# Side-chain chemistry at a nanobody–phosphatase interface

A protein surface that mixes exposed backbone, nonpolar groups and charges poses a problem of balance: a binder must displace water from it without leaving polar groups unpartnered. The site examined here, on a TIGR01244 family phosphatase from Parvularcula, was such a surface, with loops rich in glycine and proline lying beside helices bearing charged residues. All structures and binding effects described below were inferred by computation rather than observed.

Target sequence: MDRPLNGRITVAGQISPDQLPAIKASGHNVLVDSRPDQEVGDDLQSERMRIAAEAAGLTFHYIPMTPGQMPEPSAVADFLAALQGGKVFAYCGGGPRAIVLASFAAAQEGKPIEEILDDARSAGIDLSPARQQLIERGASEG

Starting nanobody (VHH) sequence: QVQLVESGGGLVQVGGSLRLSCVVSGSTFSNAEVGWYRQAPGKRREMVADIYFLNITNYAGSVKGRFTISRDNAKKTSYLQMNNVKPEDTGVYYCRLLAGGEYWGQGTQVTVSS

Predicted complex (target, then binder):
Amino acid sequence: MDRPLNGRITVAGQISPDQLPAIKASGHNVLVDSRPDQEVGDDLQSERMRIAAEAAGLTFHYIPMTPGQMPEPSAVADFLAALQGGKVFAYCGGGPRAIVLASFAAAQEGKPIEEILDDARSAGIDLSPARQQLIERGASEG
Amino acid sequence: QVQLVESGGGLVQVGGSLRLSCVVSGSTFSNAEVGWYRQAPGKRREMVADIYFLNITNYAGSVKGRFTISRDNAKKTSYLQMNNVKPEDTGVYYCRLLAGGEYWGQGTQVTVSS
Repeated sequence: MDRPLNGRITVAGQISPDQLPAIKASGHNVLVDSRPDQEVGDDLQSERMRIAAEAAGLTFHYIPMTPGQMPEPSAVADFLAALQGGKVFAYCGGGPRAIVLASFAAAQEGKPIEEILDDARSAGIDLSPARQQLIERGASEG
Repeated sequence: QVQLVESGGGLVQVGGSLRLSCVVSGSTFSNAEVGWYRQAPGKRREMVADIYFLNITNYAGSVKGRFTISRDNAKKTSYLQMNNVKPEDTGVYYCRLLAGGEYWGQGTQVTVSS
């Protein structure tokens, strides 16, 4: 199920290539694939998703998120670069990794910590356990 | 060879409690994503609870406030504490691990009786 995280970012679990035209039509410009290729079969590999996304008119970024780990600074930087292309639809397997990546990107932009935590909660994830890590990565305390 | 072995299922009375365990071998555990899913007859397998890095947790709305996921990294074990169980909690409960790949246990049956 897809969910708005904020005005620039929608997050979701796994999607299929045939959903991409609808994602474009709903106003997204950029697709971010955060699900590592080793987690999916041939039809959902990042190369297949890239081809389908570009055919639908979406710019594509593959930013795989290792399960169980904080986003690497390079993944956060890549996500911020993806945001330069417009409204982002970001997906992973179940959705939480995309929320985490986008939240750390917001932290690096210096967004208020309470705004980051509230947005994540509205999208279905309580990130309060990562509060200090978000502040360390740049979130403002108010 | 990653193996996930669930245990702790069985018969439980409505309103009662049950604790499921999932022991993981052959994989790193401490930073893996671990989850519990369930499947009732004729229904799709659905997420019940997930636990991520820093013990960030996610629950299905139907179990929030009643179920608690946890893990013990030293024992490579995930737990699902099921409290105040309801008939709709009946099903086969599967442990799921994301650790460089997706791995599933064989499942353990939970039956809630009135």

Residues were numbered sequentially along each chain, not by an antibody scheme. Every substitution was made in the binder, within its complementarity-determining regions (CDRs), and each variant was compared with the baseline, the best design up to that point.

## Phenylalanine 53 to glutamate

With phenylalanine 53 changed to glutamate, the binder was predicted to bind less avidly. In CDR2, Phe53 had rested against target Gly68, Gln69, Met70 and Val100, whereas the variant could not be placed reliably. Burying a carboxylate in this largely nonpolar patch was probably costly, and Phe53 was retained.

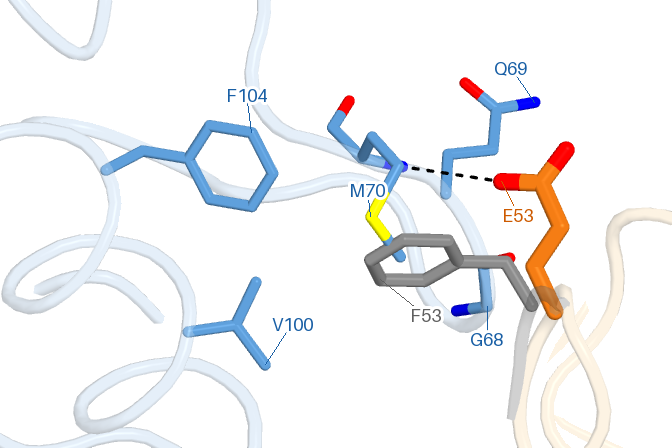
Phenylalanine 53 (gray) to glutamate (orange), with target Gly68, Gln69, Met70, Val100 and Phe104 in blue. These views use one predicted model apiece and draw its polar contacts as dashes; the discussion ignores those that don't recur across predictions.

## Tyrosine 52 to aspartate

Judged against the baseline, the tyrosine 52 to aspartate variant had a looser predicted hold and was discarded. The CDR2 tyrosine had lain against target Pro96, and no dependable arrangement emerged with aspartate. A short, charged side chain presumably made poor cover for the proline ring.

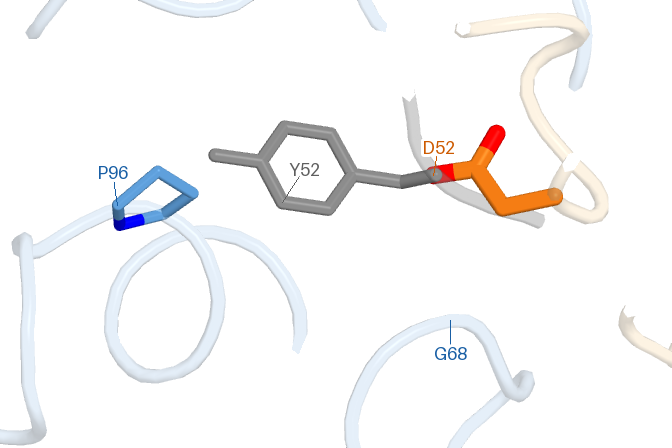
Tyrosine 52 to aspartate, with target Gly68 and Pro96.

## Alanine 32 to glutamine and leucine 54 to tryptophan

Following substitution of alanine 32 to glutamine and leucine 54 to tryptophan, computed binding was reduced. Ala32 in CDR1 had grazed target Gly68, while Leu54 in CDR2 had met target Ala130 and Gln133. The variant's placement was uncertain. Either larger residue might have crowded the interface, and neither was kept.

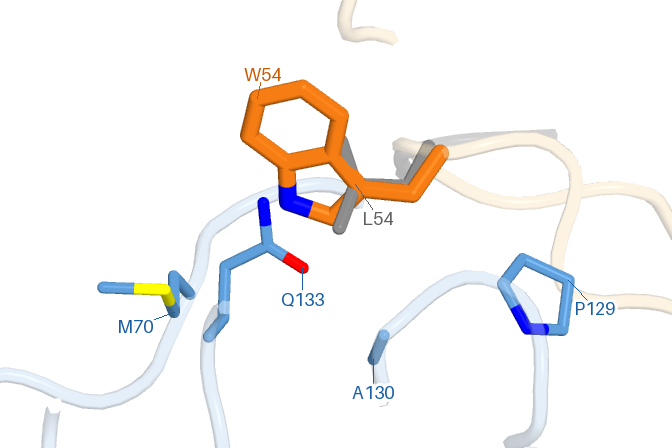
Leucine 54 to tryptophan, with target Met70, Pro129, Ala130 and Gln133.

## Asparagine 58 to alanine

Given asparagine 58 to alanine, predicted binding rose, and this variant became the baseline. The CDR2 alanine preserved asparagine's contact with target Ile125 and added target Pro96, while binder Tyr52 now reached target Arg97. Replacing the amide with a methyl group plausibly let these nonpolar surfaces settle together.

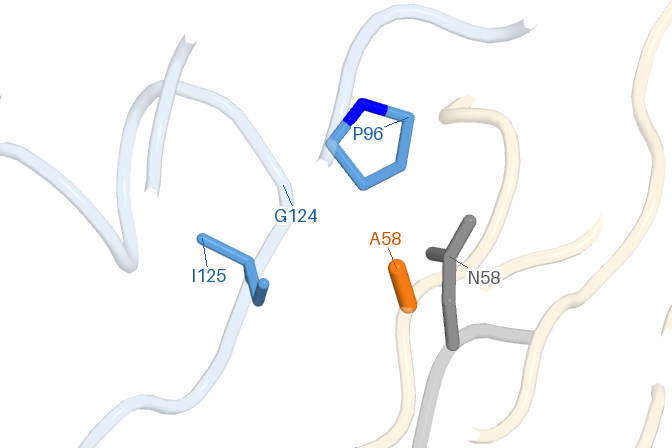
Asparagine 58 to alanine, with target Pro96, Gly124 and Ile125.

## Tyrosine 52 to methionine and glycine 100 to arginine

With tyrosine 52 to methionine and glycine 100 to arginine, the binder was expected to bind more avidly, and both were carried forward. Met52 kept the contacts with target Pro96 and Arg97 and extended to Val100. In CDR3, Arg100 brushed target Gln38, where glycine had made no lasting contact, while binder Glu33 left target Pro67. Flexible methionine may have fitted the nonpolar surface better, but its contribution was not isolated.

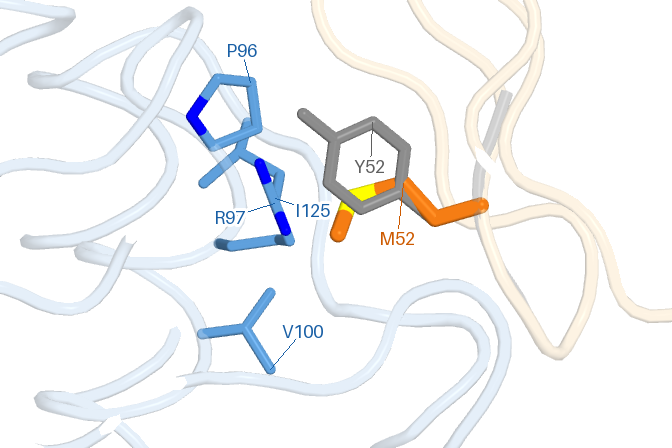
Tyrosine 52 to methionine, with target Pro96, Arg97, Val100 and Ile125.

## Asparagine 31 to isoleucine and phenylalanine 53 to tyrosine

The variant combining asparagine 31 to isoleucine with phenylalanine 53 to tyrosine had a far looser modelled hold and was set aside. In CDR1, Asn31 had skimmed target Pro67 and Gly68, and Ile31 skimmed only Gly68. Tyr53 kept target Gly68 and Met70 but lost Gln69 and Val100. Its hydroxyl may have been difficult to bury, although Ile31 could also have contributed.

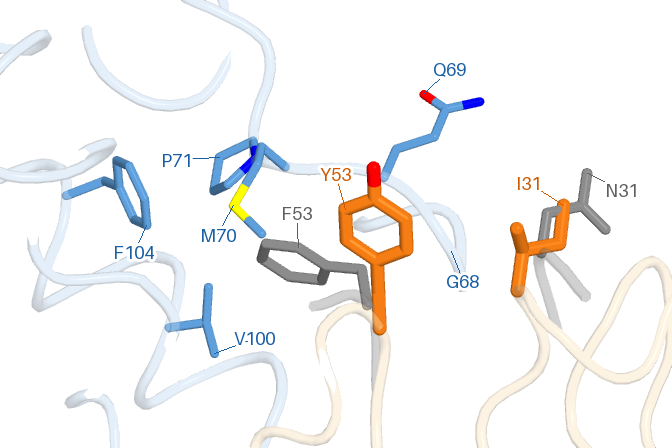
Phenylalanine 53 to tyrosine and asparagine 31 to isoleucine, with target Gly68, Gln69, Met70 and Val100.

## Phenylalanine 53 to leucine and leucine 98 to isoleucine

Following phenylalanine 53 to leucine and leucine 98 to isoleucine, predicted binding was reduced, so the baseline stood. Leu53 still met target Gly68, Gln69 and Met70 but fell short of Val100. In CDR3, Ile98 preserved leucine's contacts with target Glu39 and Pro67. The shorter reach at position 53 was one possible cause, but the pairing left this unresolved.

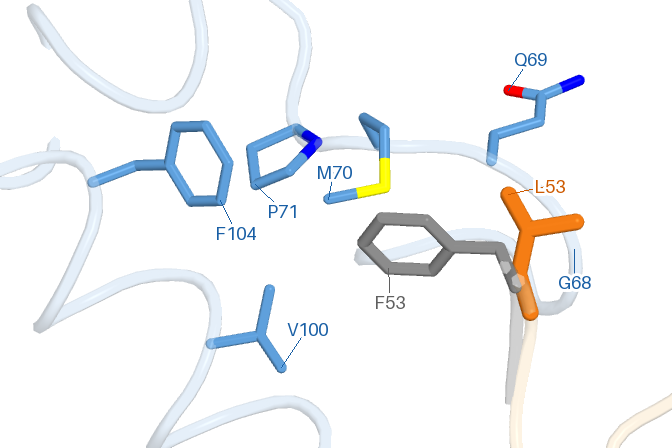
Phenylalanine 53 to leucine, with target Gly68, Gln69, Met70 and Val100.

## Phenylalanine 53 to serine

Given phenylalanine 53 to serine, computed binding dropped sharply. The ring's contacts with target Gly68, Gln69, Met70 and Val100 gave way to a complex with no reliable geometry. Small, polar serine probably could not replace the broad hydrophobic face of Phe53, which was retained.

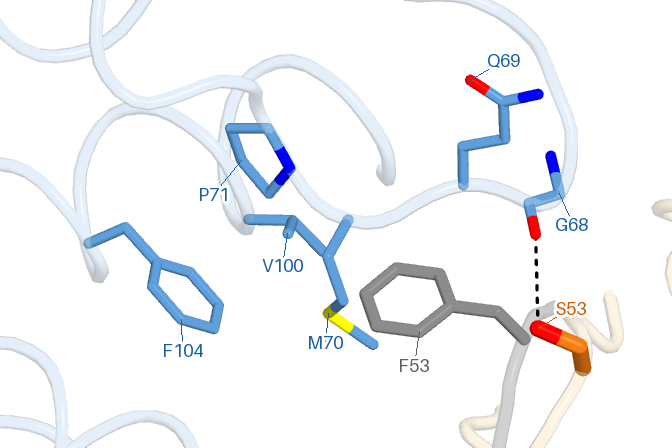
Phenylalanine 53 to serine, with target Gly68, Gln69, Met70 and Val100.

## Leucine 98 to isoleucine

With leucine 98 to isoleucine alone, the binder was predicted to bind less avidly, and Leu98 stayed. Both isomers lay against target Glu39 and Pro67, so the contacts did not explain the difference. The result also meant that the earlier paired loss could not be assigned simply to Leu53.

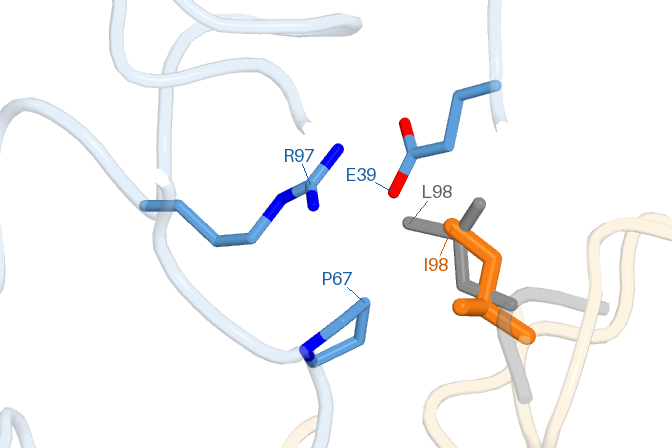
Leucine 98 to isoleucine, with target Glu39, Pro67 and Arg97.

## Leucine 54 to serine

Against the baseline, the leucine 54 to serine variant's predicted hold was much looser, and it was dropped. Leucine had nestled against target Ala130 and Gln133, whereas serine only grazed Pro129 and Gln133. Binder Met52 exchanged target Arg97 for Ile125, and binder Ile56 exchanged target Pro129 for Ala130. Losing nonpolar bulk apparently disturbed the seating of CDR2.

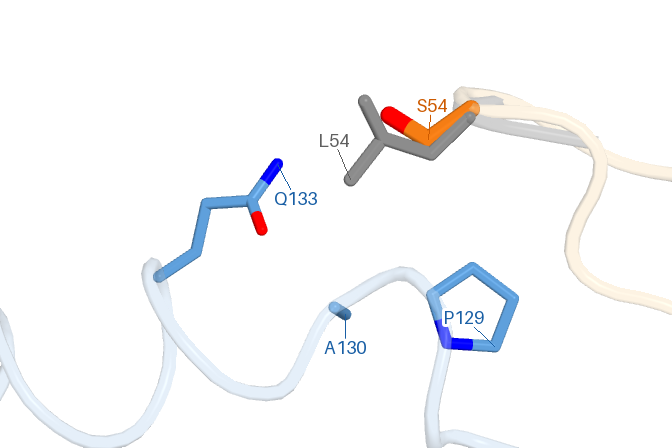
Leucine 54 to serine, with target Pro129, Ala130 and Gln133.

## Threonine 57 to proline

Following threonine 57 to proline, modelled binding was reduced, and Thr57 was kept. Its CDR2 backbone had hydrogen-bonded to that of target Asp126, while proline merely brushed target Ile125. Binder Phe53 traded target Gly68 for Phe104, and binder Ile56 lost target Ile125. New contacts from binder Glu33 and Met47 to target Pro67 and Pro96, respectively, did not compensate. Proline, rigid and lacking an amide hydrogen, probably disrupted the backbone pairing.

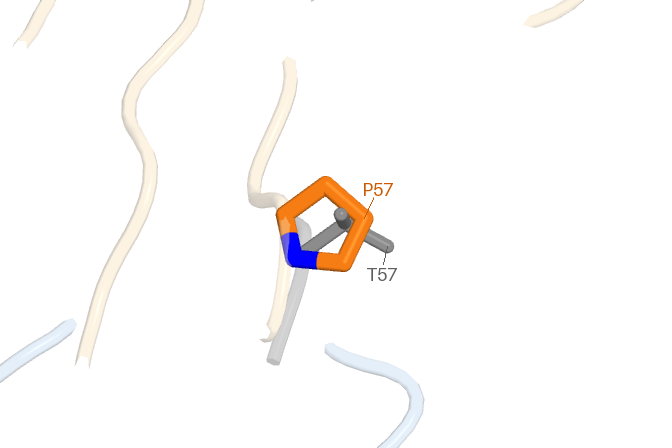
Threonine 57 to proline, with no target residue near enough to be drawn.

## Aspartate 50 to leucine and phenylalanine 53 to tyrosine

Given aspartate 50 to leucine and phenylalanine 53 to tyrosine, predicted binding fell steeply, and neither was adopted. In CDR2, Leu50 pressed against target Pro96, which aspartate had only skimmed, but Tyr53 again lost target Val100. Binder Met52 exchanged target Arg97 and Val100 for Ile125, and binder Glu33 lost a salt bridge to target Arg97. The recurrence cast suspicion on Tyr53, although removing the charge at position 50 may also have mattered.

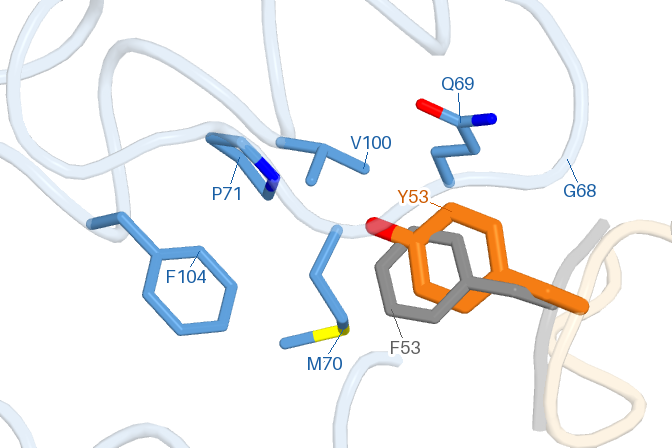
Phenylalanine 53 to tyrosine, with target Gly68, Gln69, Met70 and Val100.

## Leucine 98 to tyrosine and arginine 100 to serine

With leucine 98 to tyrosine and arginine 100 to serine, the binder was expected to bind much as before, leaving the baseline unchanged. Tyr98 kept target Glu39 and Pro67, added Gly93 and hydrogen-bonded to the Gly94 backbone. Ser100, like arginine, grazed target Gln38. Binder Arg96 came near target Arg35, and their repulsion may have offset the added contacts.

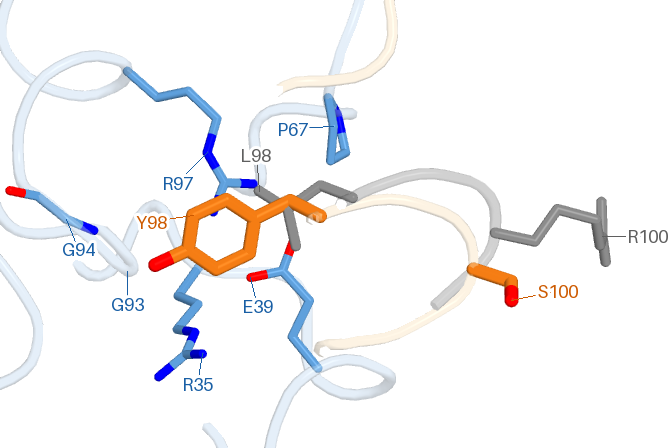
Leucine 98 to tyrosine and arginine 100 to serine, with target Arg35, Glu39, Pro67, Gly93 and Gly94.

## Leucine 98 to glutamate

The leucine 98 to glutamate variant had a looser computed hold than the baseline and was discarded. Glu98 maintained contact with target Pro67 but put a negative charge beside target Glu39, against which leucine had rested. Binder Arg96 also approached target Arg35, making electrostatic repulsion a likely explanation.

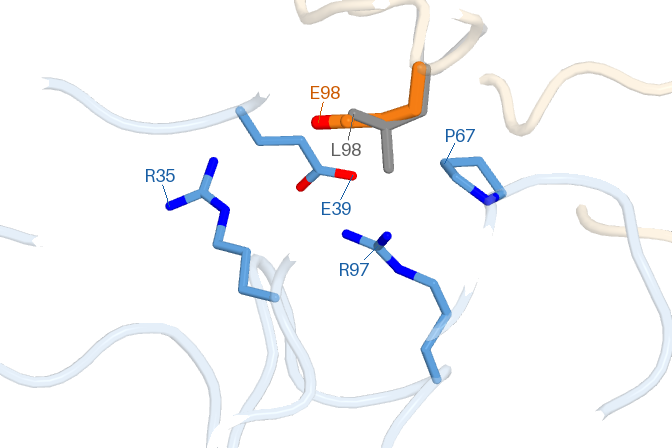
Leucine 98 to glutamate, with target Arg35, Glu39, Pro67 and Arg97.

## Alanine 99 to leucine and arginine 100 to serine

Following alanine 99 to leucine and arginine 100 to serine, predicted binding was enhanced, and both entered the baseline. Before and after, these CDR3 positions made only glancing contact with target Pro67 and Gln38, respectively. The contacts thus offered no explanation, and neither substitution could be credited alone.

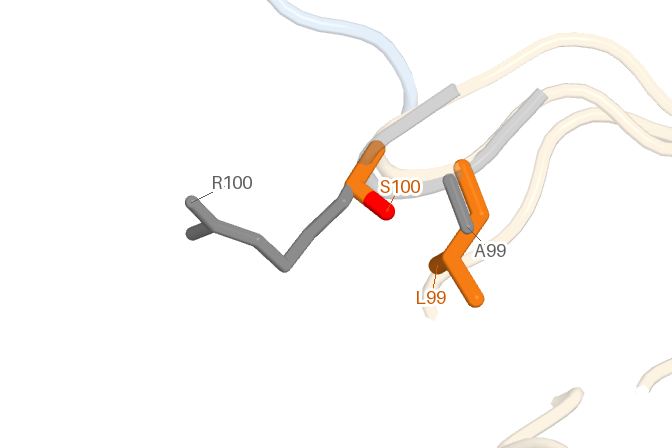
Alanine 99 to leucine and arginine 100 to serine, with no target residue near enough to be drawn.

## Tyrosine 59 to leucine and serine 100 to arginine

Given tyrosine 59 to leucine and serine 100 to arginine, computed binding stayed roughly level, and neither was kept. In CDR2, Leu59 preserved tyrosine's main-chain hydrogen bond to the backbone of target Gly124, which apparently did not need the ring. Position 100 still brushed target Gln38. Binder Leu54 and Ile56 lost target Pro129, while Ile56 gained target Ala130.

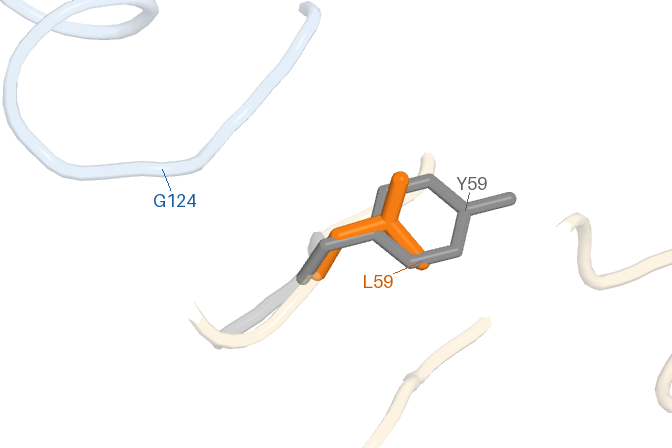
Tyrosine 59 to leucine, with target Gly124.

## Serine 100 to glycine

With serine 100 to glycine, the binder was predicted to bind more avidly, so the original residue returned to the baseline. Glycine, like serine, scarcely reached target Gln38, but framework residue Met47 of the binder gained contact with target Pro96. Glycine's backbone freedom may have eased the fit of CDR3, though the local contacts did not establish this.

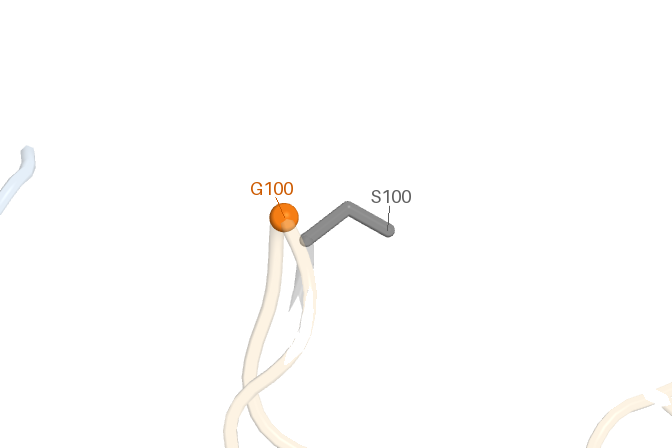
Serine 100 to glycine, with no target residue near enough to be drawn.

## Aspartate 50 to asparagine

Judged against the baseline, the aspartate 50 to asparagine variant's predicted hold was far looser, and Asp50 remained. Both residues lay against target Pro96, so packing did not account for the loss. Because they are similar in size, the negative charge probably mattered, perhaps by complementing target Arg97 or by organizing the binder's own surface.

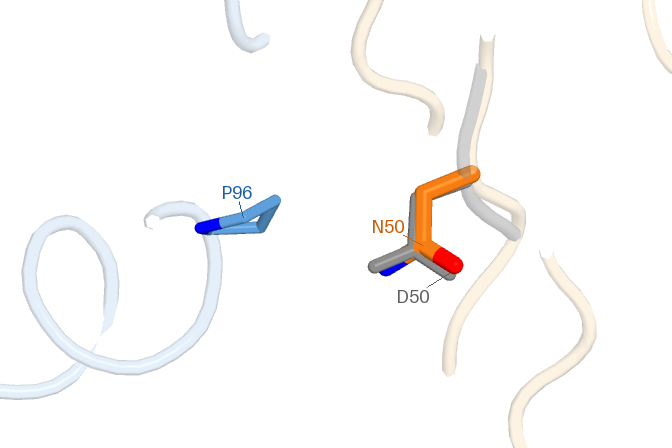
Aspartate 50 to asparagine, with target Pro96.

## The resulting design and the preferences of the site

The best design carried tyrosine 52 to methionine, asparagine 58 to alanine and alanine 99 to leucine. It was predicted to bind far better than the starting nanobody, with a confidently modelled interface.

Final sequence: QVQLVESGGGLVQVGGSLRLSCVVSGSTFSNAEVGWYRQAPGKRREMVADIMFLNITAYAGSVKGRFTISRDNAKKTSYLQMNNVKPEDTGVYYCRLLLGGEYWGQGTQVTVSS

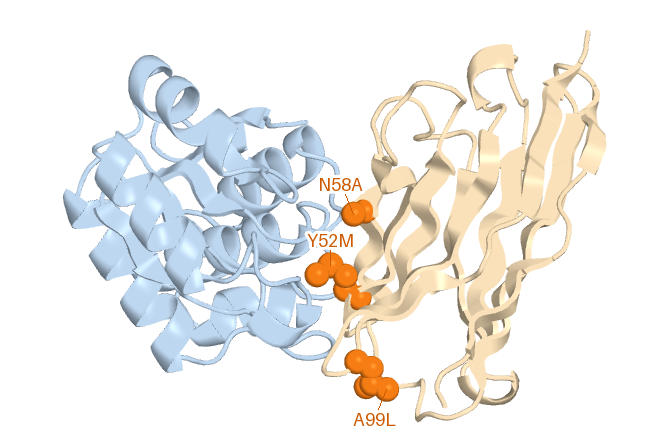
The final complex, with the target in pale blue, the binder in pale orange and side chains differing from the start as orange spheres.

The predictions favored an interface carried mainly by nonpolar CDR2 side chains. Aromatic Phe53 spanned target Gly68 to Met70 and reached Val100, while flexible Met52 covered target Pro96, Arg97 and Val100. Aliphatic Leu54 and Ile56 lined the target stretch from Ile125 to Gln133, and small Ala58 fitted against target Pro96 and Ile125. Alongside this packing, the models favored a carboxylate at binder position 50 and backbone hydrogen bonds from positions 57 and 59 to target Asp126 and Gly124.

In CDR3, the predictions favored Leu98 against target Glu39 and Pro67, with tyrosine tolerated in a paired variant, and glycine over serine at position 100. Leu99 accompanied a gain but was never tested alone. Binder Glu102, never varied, formed a salt bridge with target Arg35 despite lying against the like-charged Glu39.

The predictions disfavored acidic residues at binder positions 52, 53 and 98, serine at 53 or 54, proline at 57, and even the conservative Asn50 and Ile98. Tyr53, Leu53 and Trp54 appeared only in unfavorable pairs, so the case for avoiding them was less direct.